Q: A loop phenylalanine stands out at this site on the bacterial 5-oxoprolinase subunit PxpB, with a 93-residue minibinder gathered around its ring.

The target sequence is: MYNEFKIISETSLLLYLAPPISMQNQRLCYALNEELKNKAHIKEVVVGMNSVYVLTSDLNYKELLDLQSELNELIKYIKPLELNGKLVEIAVDYGGDLGLDLKVIAKAKGMSMSEFAKLHAEPIYDVYFIGFQPGFAYLGGLDIRLHTPRLSTPRLKIPAGSVGIGGAQTGIYPYQSPGGWNIIGNTKTKLFDINSDEPSLLKAGDKLKFVINSIKERL

The starting binder is: MRYRDKLNAVAADILEEFLRSDAFADEVGFDLDGYEANSTVDVEGNYLFIRYIDEDGDDMTVILNVAQLMAGAFQFGVYPPEELERKVAERLS

Here is the predicted structure of the unmutated complex.
Amino acid sequence: MYNEFKIISETSLLLYLAPPISMQNQRLCYALNEELKNKAHIKEVVVGMNSVYVLTSDLNYKELLDLQSELNELIKYIKPLELNGKLVEIAVDYGGDLGLDLKVIAKAKGMSMSEFAKLHAEPIYDVYFIGFQPGFAYLGGLDIRLHTPRLSTPRLKIPAGSVGIGGAQTGIYPYQSPGGWNIIGNTKTKLFDINSDEPSLLKAGDKLKFVINSIKERL
Amino acid sequence: MRYRDKLNAVAADILEEFLRSDAFADEVGFDLDGYEANSTVDVEGNYLFIRYIDEDGDDMTVILNVAQLMAGAFQFGVYPPEELERKVAERLS
Repeated sequence: MYNEFKIISETSLLLYLAPPISMQNQRLCYALNEELKNKAHIKEVVVGMNSVYVLTSDLNYKELLDLQSELNELIKYIKPLELNGKLVEIAVDYGGDLGLDLKVIAKAKGMSMSEFAKLHAEPIYDVYFIGFQPGFAYLGGLDIRLHTPRLSTPRLKIPAGSVGIGGAQTGIYPYQSPGGWNIIGNTKTKLFDINSDEPSLLKAGDKLKFVINSIKERL
Repeated sequence: MRYRDKLNAVAADILEEFLRSDAFADEVGFDLDGYEANSTVDVEGNYLFIRYIDEDGDDMTVILNVAQLMAGAFQFGVYPPEELERKVAERLS
């Protein structure tokens, strides 16, 4: 059920764009966010991966159906919006105590820790959106050779700044939390500050470049 | 639960089902059911707060984006779209 807004609760609609997940699809989501954020009956618009979530005011069912129809007409004319975000460089200490999984997963893939870190740091990543955890950017661009399934047993306390890989995704834990990603390094860069006027360092449309600060071969 | 005044019955059902799903546990890295008796879940604006005491006796807080959780429940197939439409029609009829 792609490419049309669906009613998913009394006060919400969700659009999923047809696969594949891509920056082209994300740019359509960005355009919809701009068009809808000030529209009557819409309280909030949130861009996710290949998706647009719309929170409405309290509407009766006919009004909700009418809004759904109106939004689905709007989709037909929406053009991709390129967000020209900033380039953010993130210094990473790879391996060691704060990158516990790097040695094992590099070895499993037939690479040295240095080769793995270089491949991980080489791309300029696209920030697709901020995910479940505030400040946790979902990045596009992870080399397919580095894709690594999540841990079978998640860790209870992953340090803030932990750089990880979960499946096809790489990213940075913005604060201490539980998590199931493989942890390959750490950054001292602060990703989220709830007391700031702009709490998240990274925003949808930004670019991210990991910079190797060190590669630690031993715990 | 006055922050939940912004959640309707279907949205609350979606969040509760997703928070207990394998998909959520895999993404966040813990099983909420293991802490259910010793946890609270609060909603404030677009944020959901899960507060619990871990195995070491430490106070933990997980902060999550409500809209992303709603989209995630859909993305990971926790609810089929047709079921949600029927639930909404029943609630608003």

How do they fit together?

A: That residue is target F132, surrounded by binder F18, E27, V28, L64, Q68 and L69. The binder's third and fourth helices lie against target strands, while acidic binder residues face target K157. Every structure and outcome here is computed rather than measured, and real binding may differ.

Q: With the starting binder as the parent sequence, does the D54→N, L92→Y mutant show enhanced predicted affinity?

A: No, comparable. Binder positions 54 and 56 lose their salt bridges to target K157, but binder D58 keeps its own, which may suffice. Binder Y92 rests against target E10 and Y61, as leucine does. The parent sequence stays.

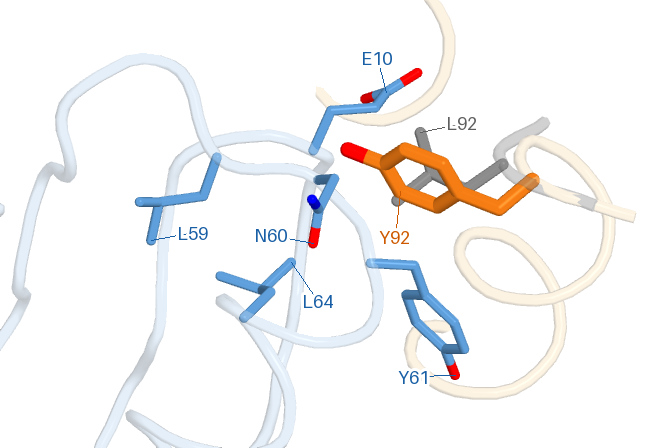
L92→Y is shown with the old side chain gray, the new one orange, and target residues including E10 and Y61 blue. Dashes in these pictures mark polar contacts in a single prediction; the description keeps to bonds found in a majority of the models.

Q: Is the prediction for A67→R with A89→R better, worse or a tie?

A: A tie. In the binder's third helix, R67 still touches target V46 and Y53 and adds a salt bridge to target E44. Binder N46 loses its hydrogen bond to that glutamate, so the changes may cancel. Binder position 89 stays against target Y61.

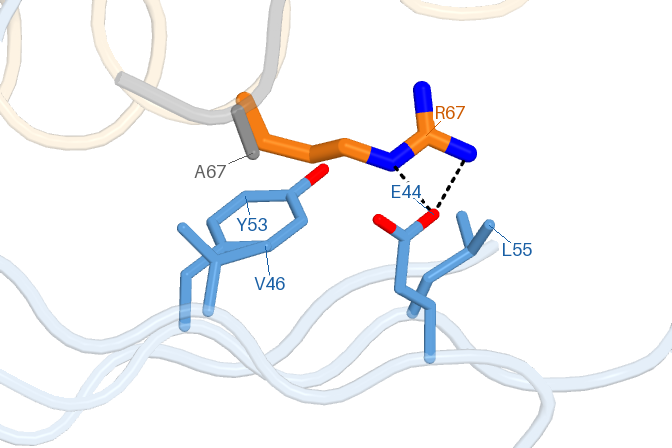
A67→R is shown with target E44, V46 and Y53.

Q: Is A11→Y with A89→Y predicted to improve on the parent sequence?

A: No, it is a large step backward. Binder position 11, in the first helix, goes from grazing target S9 and E10 to grazing target Y53 and L55, and binder V10 loses its backbone hydrogen bond to target E10. Binder Y89 still meets target Y61. Bulk at 11 may displace the helix, though neither edit is isolated.

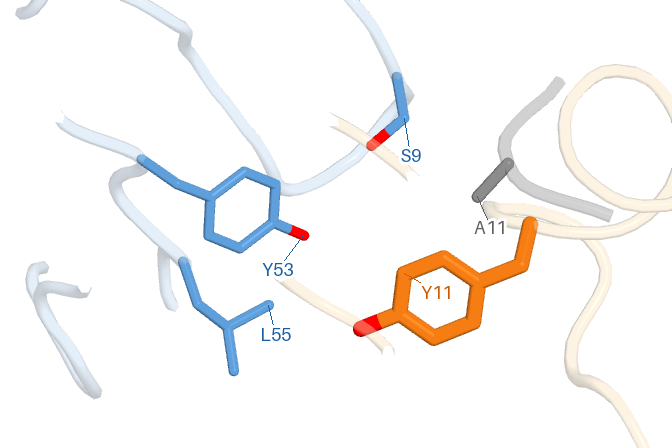
A11→Y is shown with target S9, Y53 and L55.

Q: Does E27→S with Y47→R enhance the modelled affinity?

A: No, it is comparable. Binder S27 gives up target R150 and F132 for a backbone hydrogen bond to target Y138, and binder R47 loses tyrosine's contact with target P134. New contacts from binder Y35 and Y52 to target L156 may compensate.

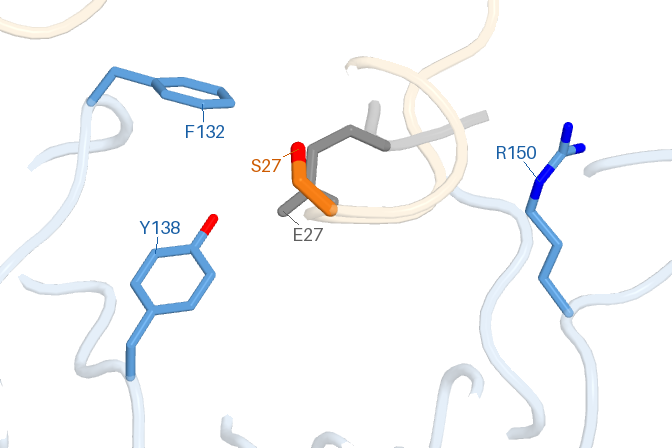
E27→S is shown with target F132, Y138 and R150.

Q: Better, worse or tie: how is A9→H with F30→M expected to fare?

A: Tie. Binder position 9 bonds to target E10 through its backbone, which histidine also supplies. In a binder loop, M30 replaces phenylalanine against target P178, one hydrophobic side chain for another.

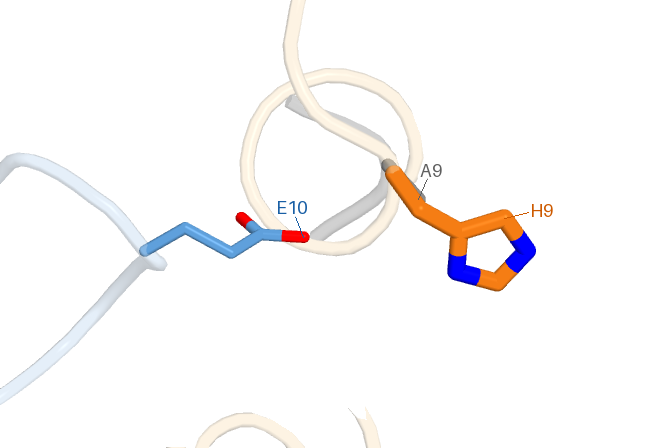
A9→H is shown with target E10.

Q: Is the N8→L, F18→G mutant a predicted improvement?

A: No, a large step backward. Binder loop position 8 lets go of target E10, as does the backbone of binder A9. Glycine at 18 removes a ring that lies against target F132 and may also loosen the binder's first helix. Either edit could be responsible.

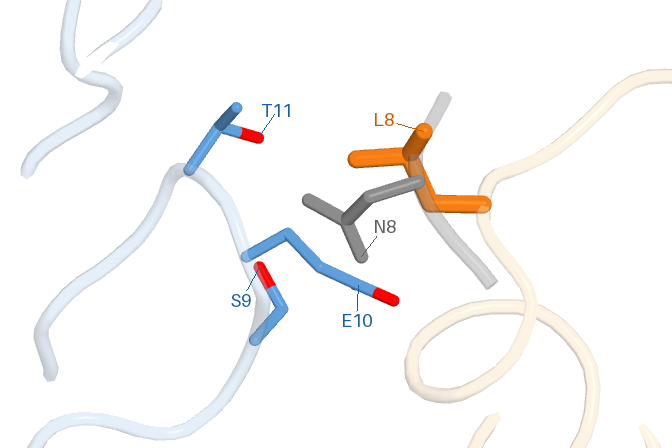
N8→L is shown with target S9, E10 and T11.

Q: Does G29→P with L92→Y raise the computed affinity?

A: No, it is greatly diminished, and the binder cannot be placed reliably. In the parent sequence, G29 lies in a loop skimming target P154, P178 and G179. Since L92→Y also appears in a tie, suspicion falls on proline, which may forbid a turn that glycine allows.

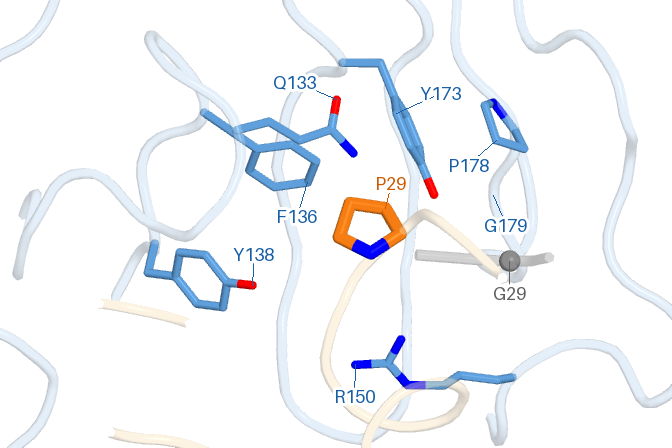
G29→P is overlaid on the parent sequence's pose, with target residues including R150, P178 and G179.

Q: Which predicted tag fits N8→R with L69→Y: better, worse or tie?

A: Worse, by a wide margin, with no trustworthy arrangement to read new contacts from. In the parent sequence, N8 touches target E10 and L69 touches target F132. Larger side chains might crowd either spot.

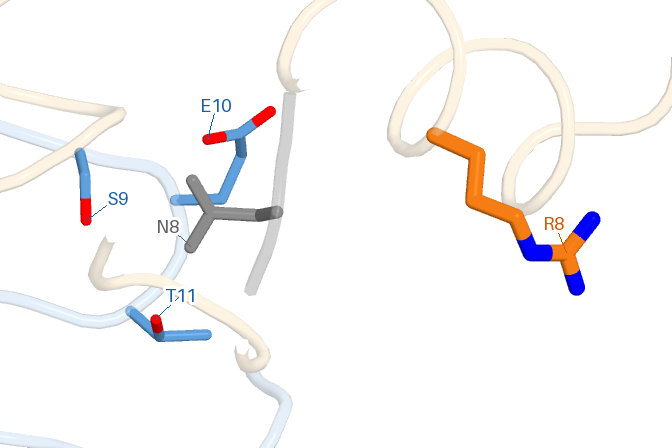
N8→R is overlaid on the parent sequence's pose, with target S9, E10 and T11.

Q: Is N8→D with P81→V expected to be an improvement?

A: Yes, and it becomes the parent sequence. Where asparagine only leans on target E10, binder D8 hydrogen-bonds to target S9 and T11 and to the backbone of target E10 and T11. A carboxylate accepts such bonds well, perhaps outweighing the nearby like charge. In the binder's fourth helix, position 81 shifts from target M1 to target K6, so credit may be shared.

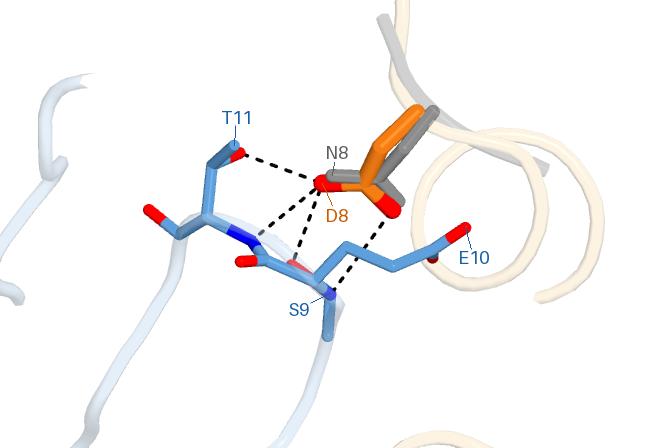
N8→D is shown with target S9, E10 and T11.

Q: Does D8→N with E55→W show enhanced predicted affinity over this parent sequence?

A: No, diminished. Binder N8 touches target E10 but keeps hydrogen bonding only to target T11. Binder W55 lies on target L156, as glutamate does. The thinner network at 8 is the likelier cause, though tryptophan may contribute. Aspartate stays.

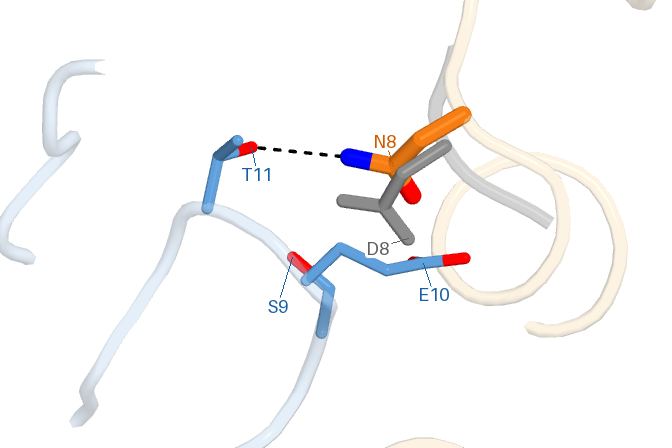
D8→N is shown with target S9, E10 and T11.

Q: Is I14→V with I63→W modelled as better, worse or tied?

A: Tied. On the binder's third strand, W63 keeps target P134 and Y175 and reaches target F192 and I194. However, its backbone hydrogen bond to target Y175 disappears and binder Y47 leaves target I194, possibly an even trade. Binder position 14 only brushes target I8 either way.

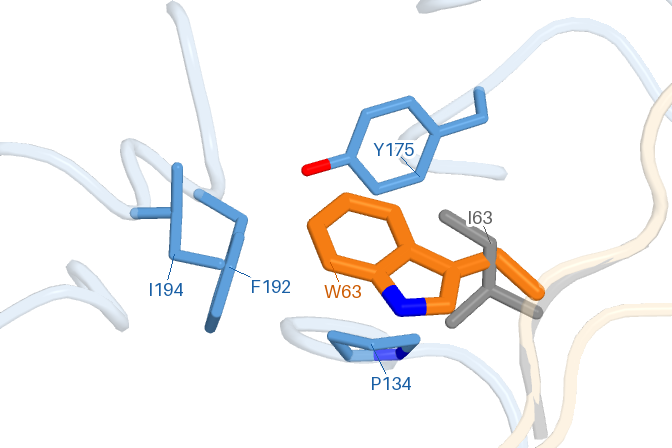
I63→W is shown with target P134, Y175, F192 and I194.

Q: Do the predictions put N46→K with V62→L ahead of the parent sequence?

A: Yes, an improvement, and both edits carry forward. Binder loop residue K46 replaces a hydrogen bond to target E44 with a salt bridge and close packing. Binder strand position 62 moves from target P178 to target Q133. Charge pairing is a plausible reason, but leucine's share is unknown.

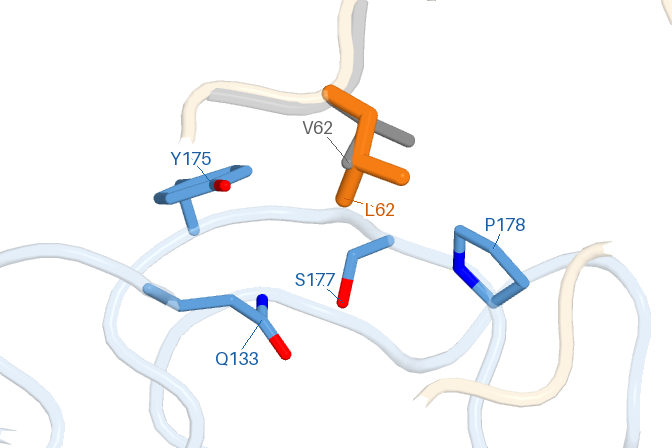
V62→L is shown with target Q133, Y175 and P178.

Q: Is affinity expected to be enhanced by A71→I with L84→A?

A: Yes, enhanced, making this mutant the parent sequence. Binder I71 keeps the backbone hydrogen bond to target Y16 and reaches target Y53, while the smaller binder A84 still touches target I8. Binder N65 gains a hydrogen bond to the backbone of target G131. Redistributing bulk between the two helices may seat them better on the target's strands.

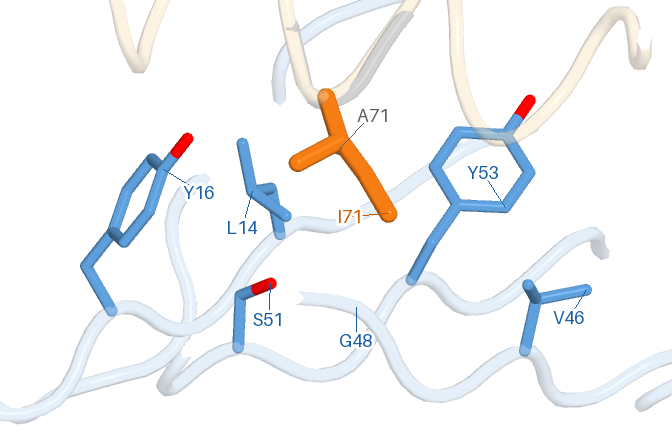
A71→I is shown with target residues including L14, Y16 and Y53.

Q: Better, worse or tie for Y47→F with M60→E, as computed?

A: Tie. Binder F47 keeps target P134 but loses target F192 and I194. Binder E60 exchanges methionine's packing against target K157 and Q176 for a hydrogen bond to the latter, without a salt bridge to the lysine.

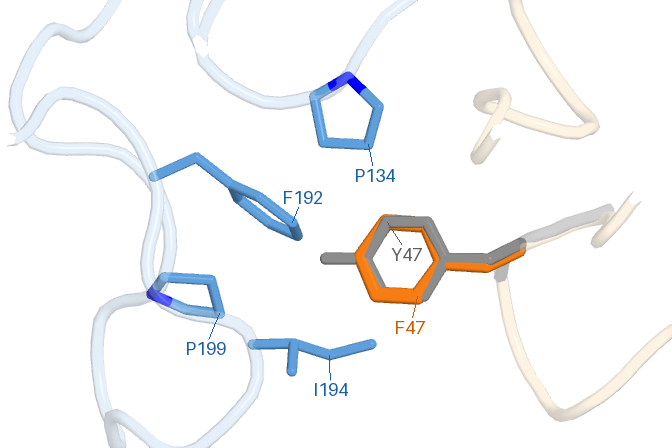
Y47→F is shown with target P134, F192 and I194.

Q: Is Y35→F with A89→F predicted to be an improvement?

A: No, roughly equal. Binder position 35 has only a faint contact with target L156 to lose. Binder F89 meets target Y61 just as alanine does, so the ring seems to add little.

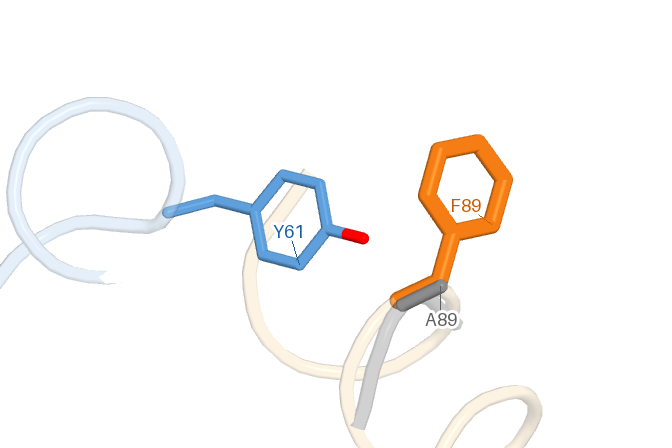
A89→F is shown with target Y61.

Q: Does F74→M with S93→D enhance modelled affinity?

A: No, it is comparable. Binder M74 covers target I8 and L14 as phenylalanine does, suggesting that this patch needs no aromatic partner. The binder's terminal residue stays against target Y61.

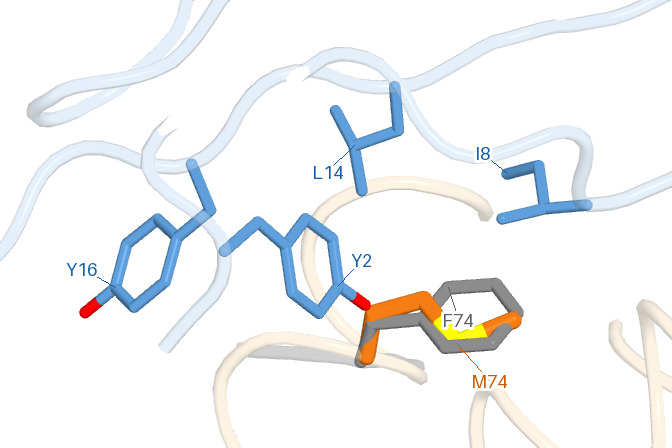
F74→M is shown with target Y2, I8, L14 and Y16.

Q: Which design ranks highest overall?

A: The one carrying N8→D, N46→K, V62→L, A71→I, P81→V and L84→A, predicted to be far better than the start.

Its sequence is: MRYRDKLDAVAADILEEFLRSDAFADEVGFDLDGYEANSTVDVEGKYLFIRYIDEDGDDMTLILNVAQLMIGAFQFGVYPVEEAERKVAERLS

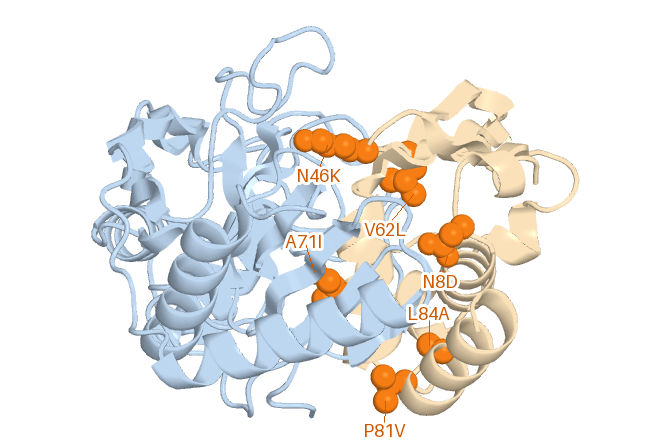
The final complex has the target pale blue, the binder pale orange, and side chains that differ from the start as orange spheres.

Q: What does this target want from a binder?

A: The predictions favor a compact hydrogen-bond acceptor, aspartate, at binder position 8 for target S9 through T11, and lysine at 46 opposite target E44. They favor keeping hydrophobic binder F18, V28, L64 and L69 around target F132, with polar binder N65 and Q68 bonding to the nearby target backbone. The preferred binder also has leucine at 62, which ends up against target Y175, and isoleucine at 71, valine at 81 and alanine at 84 along the target's strands. These edits come in pairs, so individual credit is uncertain.

Extra bulk at binder 63 or 89 brings no predicted gain in these mutants, and methionine can stand in at 30 and 74. The edits to avoid, judging from the poorest pairs, are leucine or arginine at binder position 8, tyrosine at 11 or 69, glycine at 18 and proline at 29.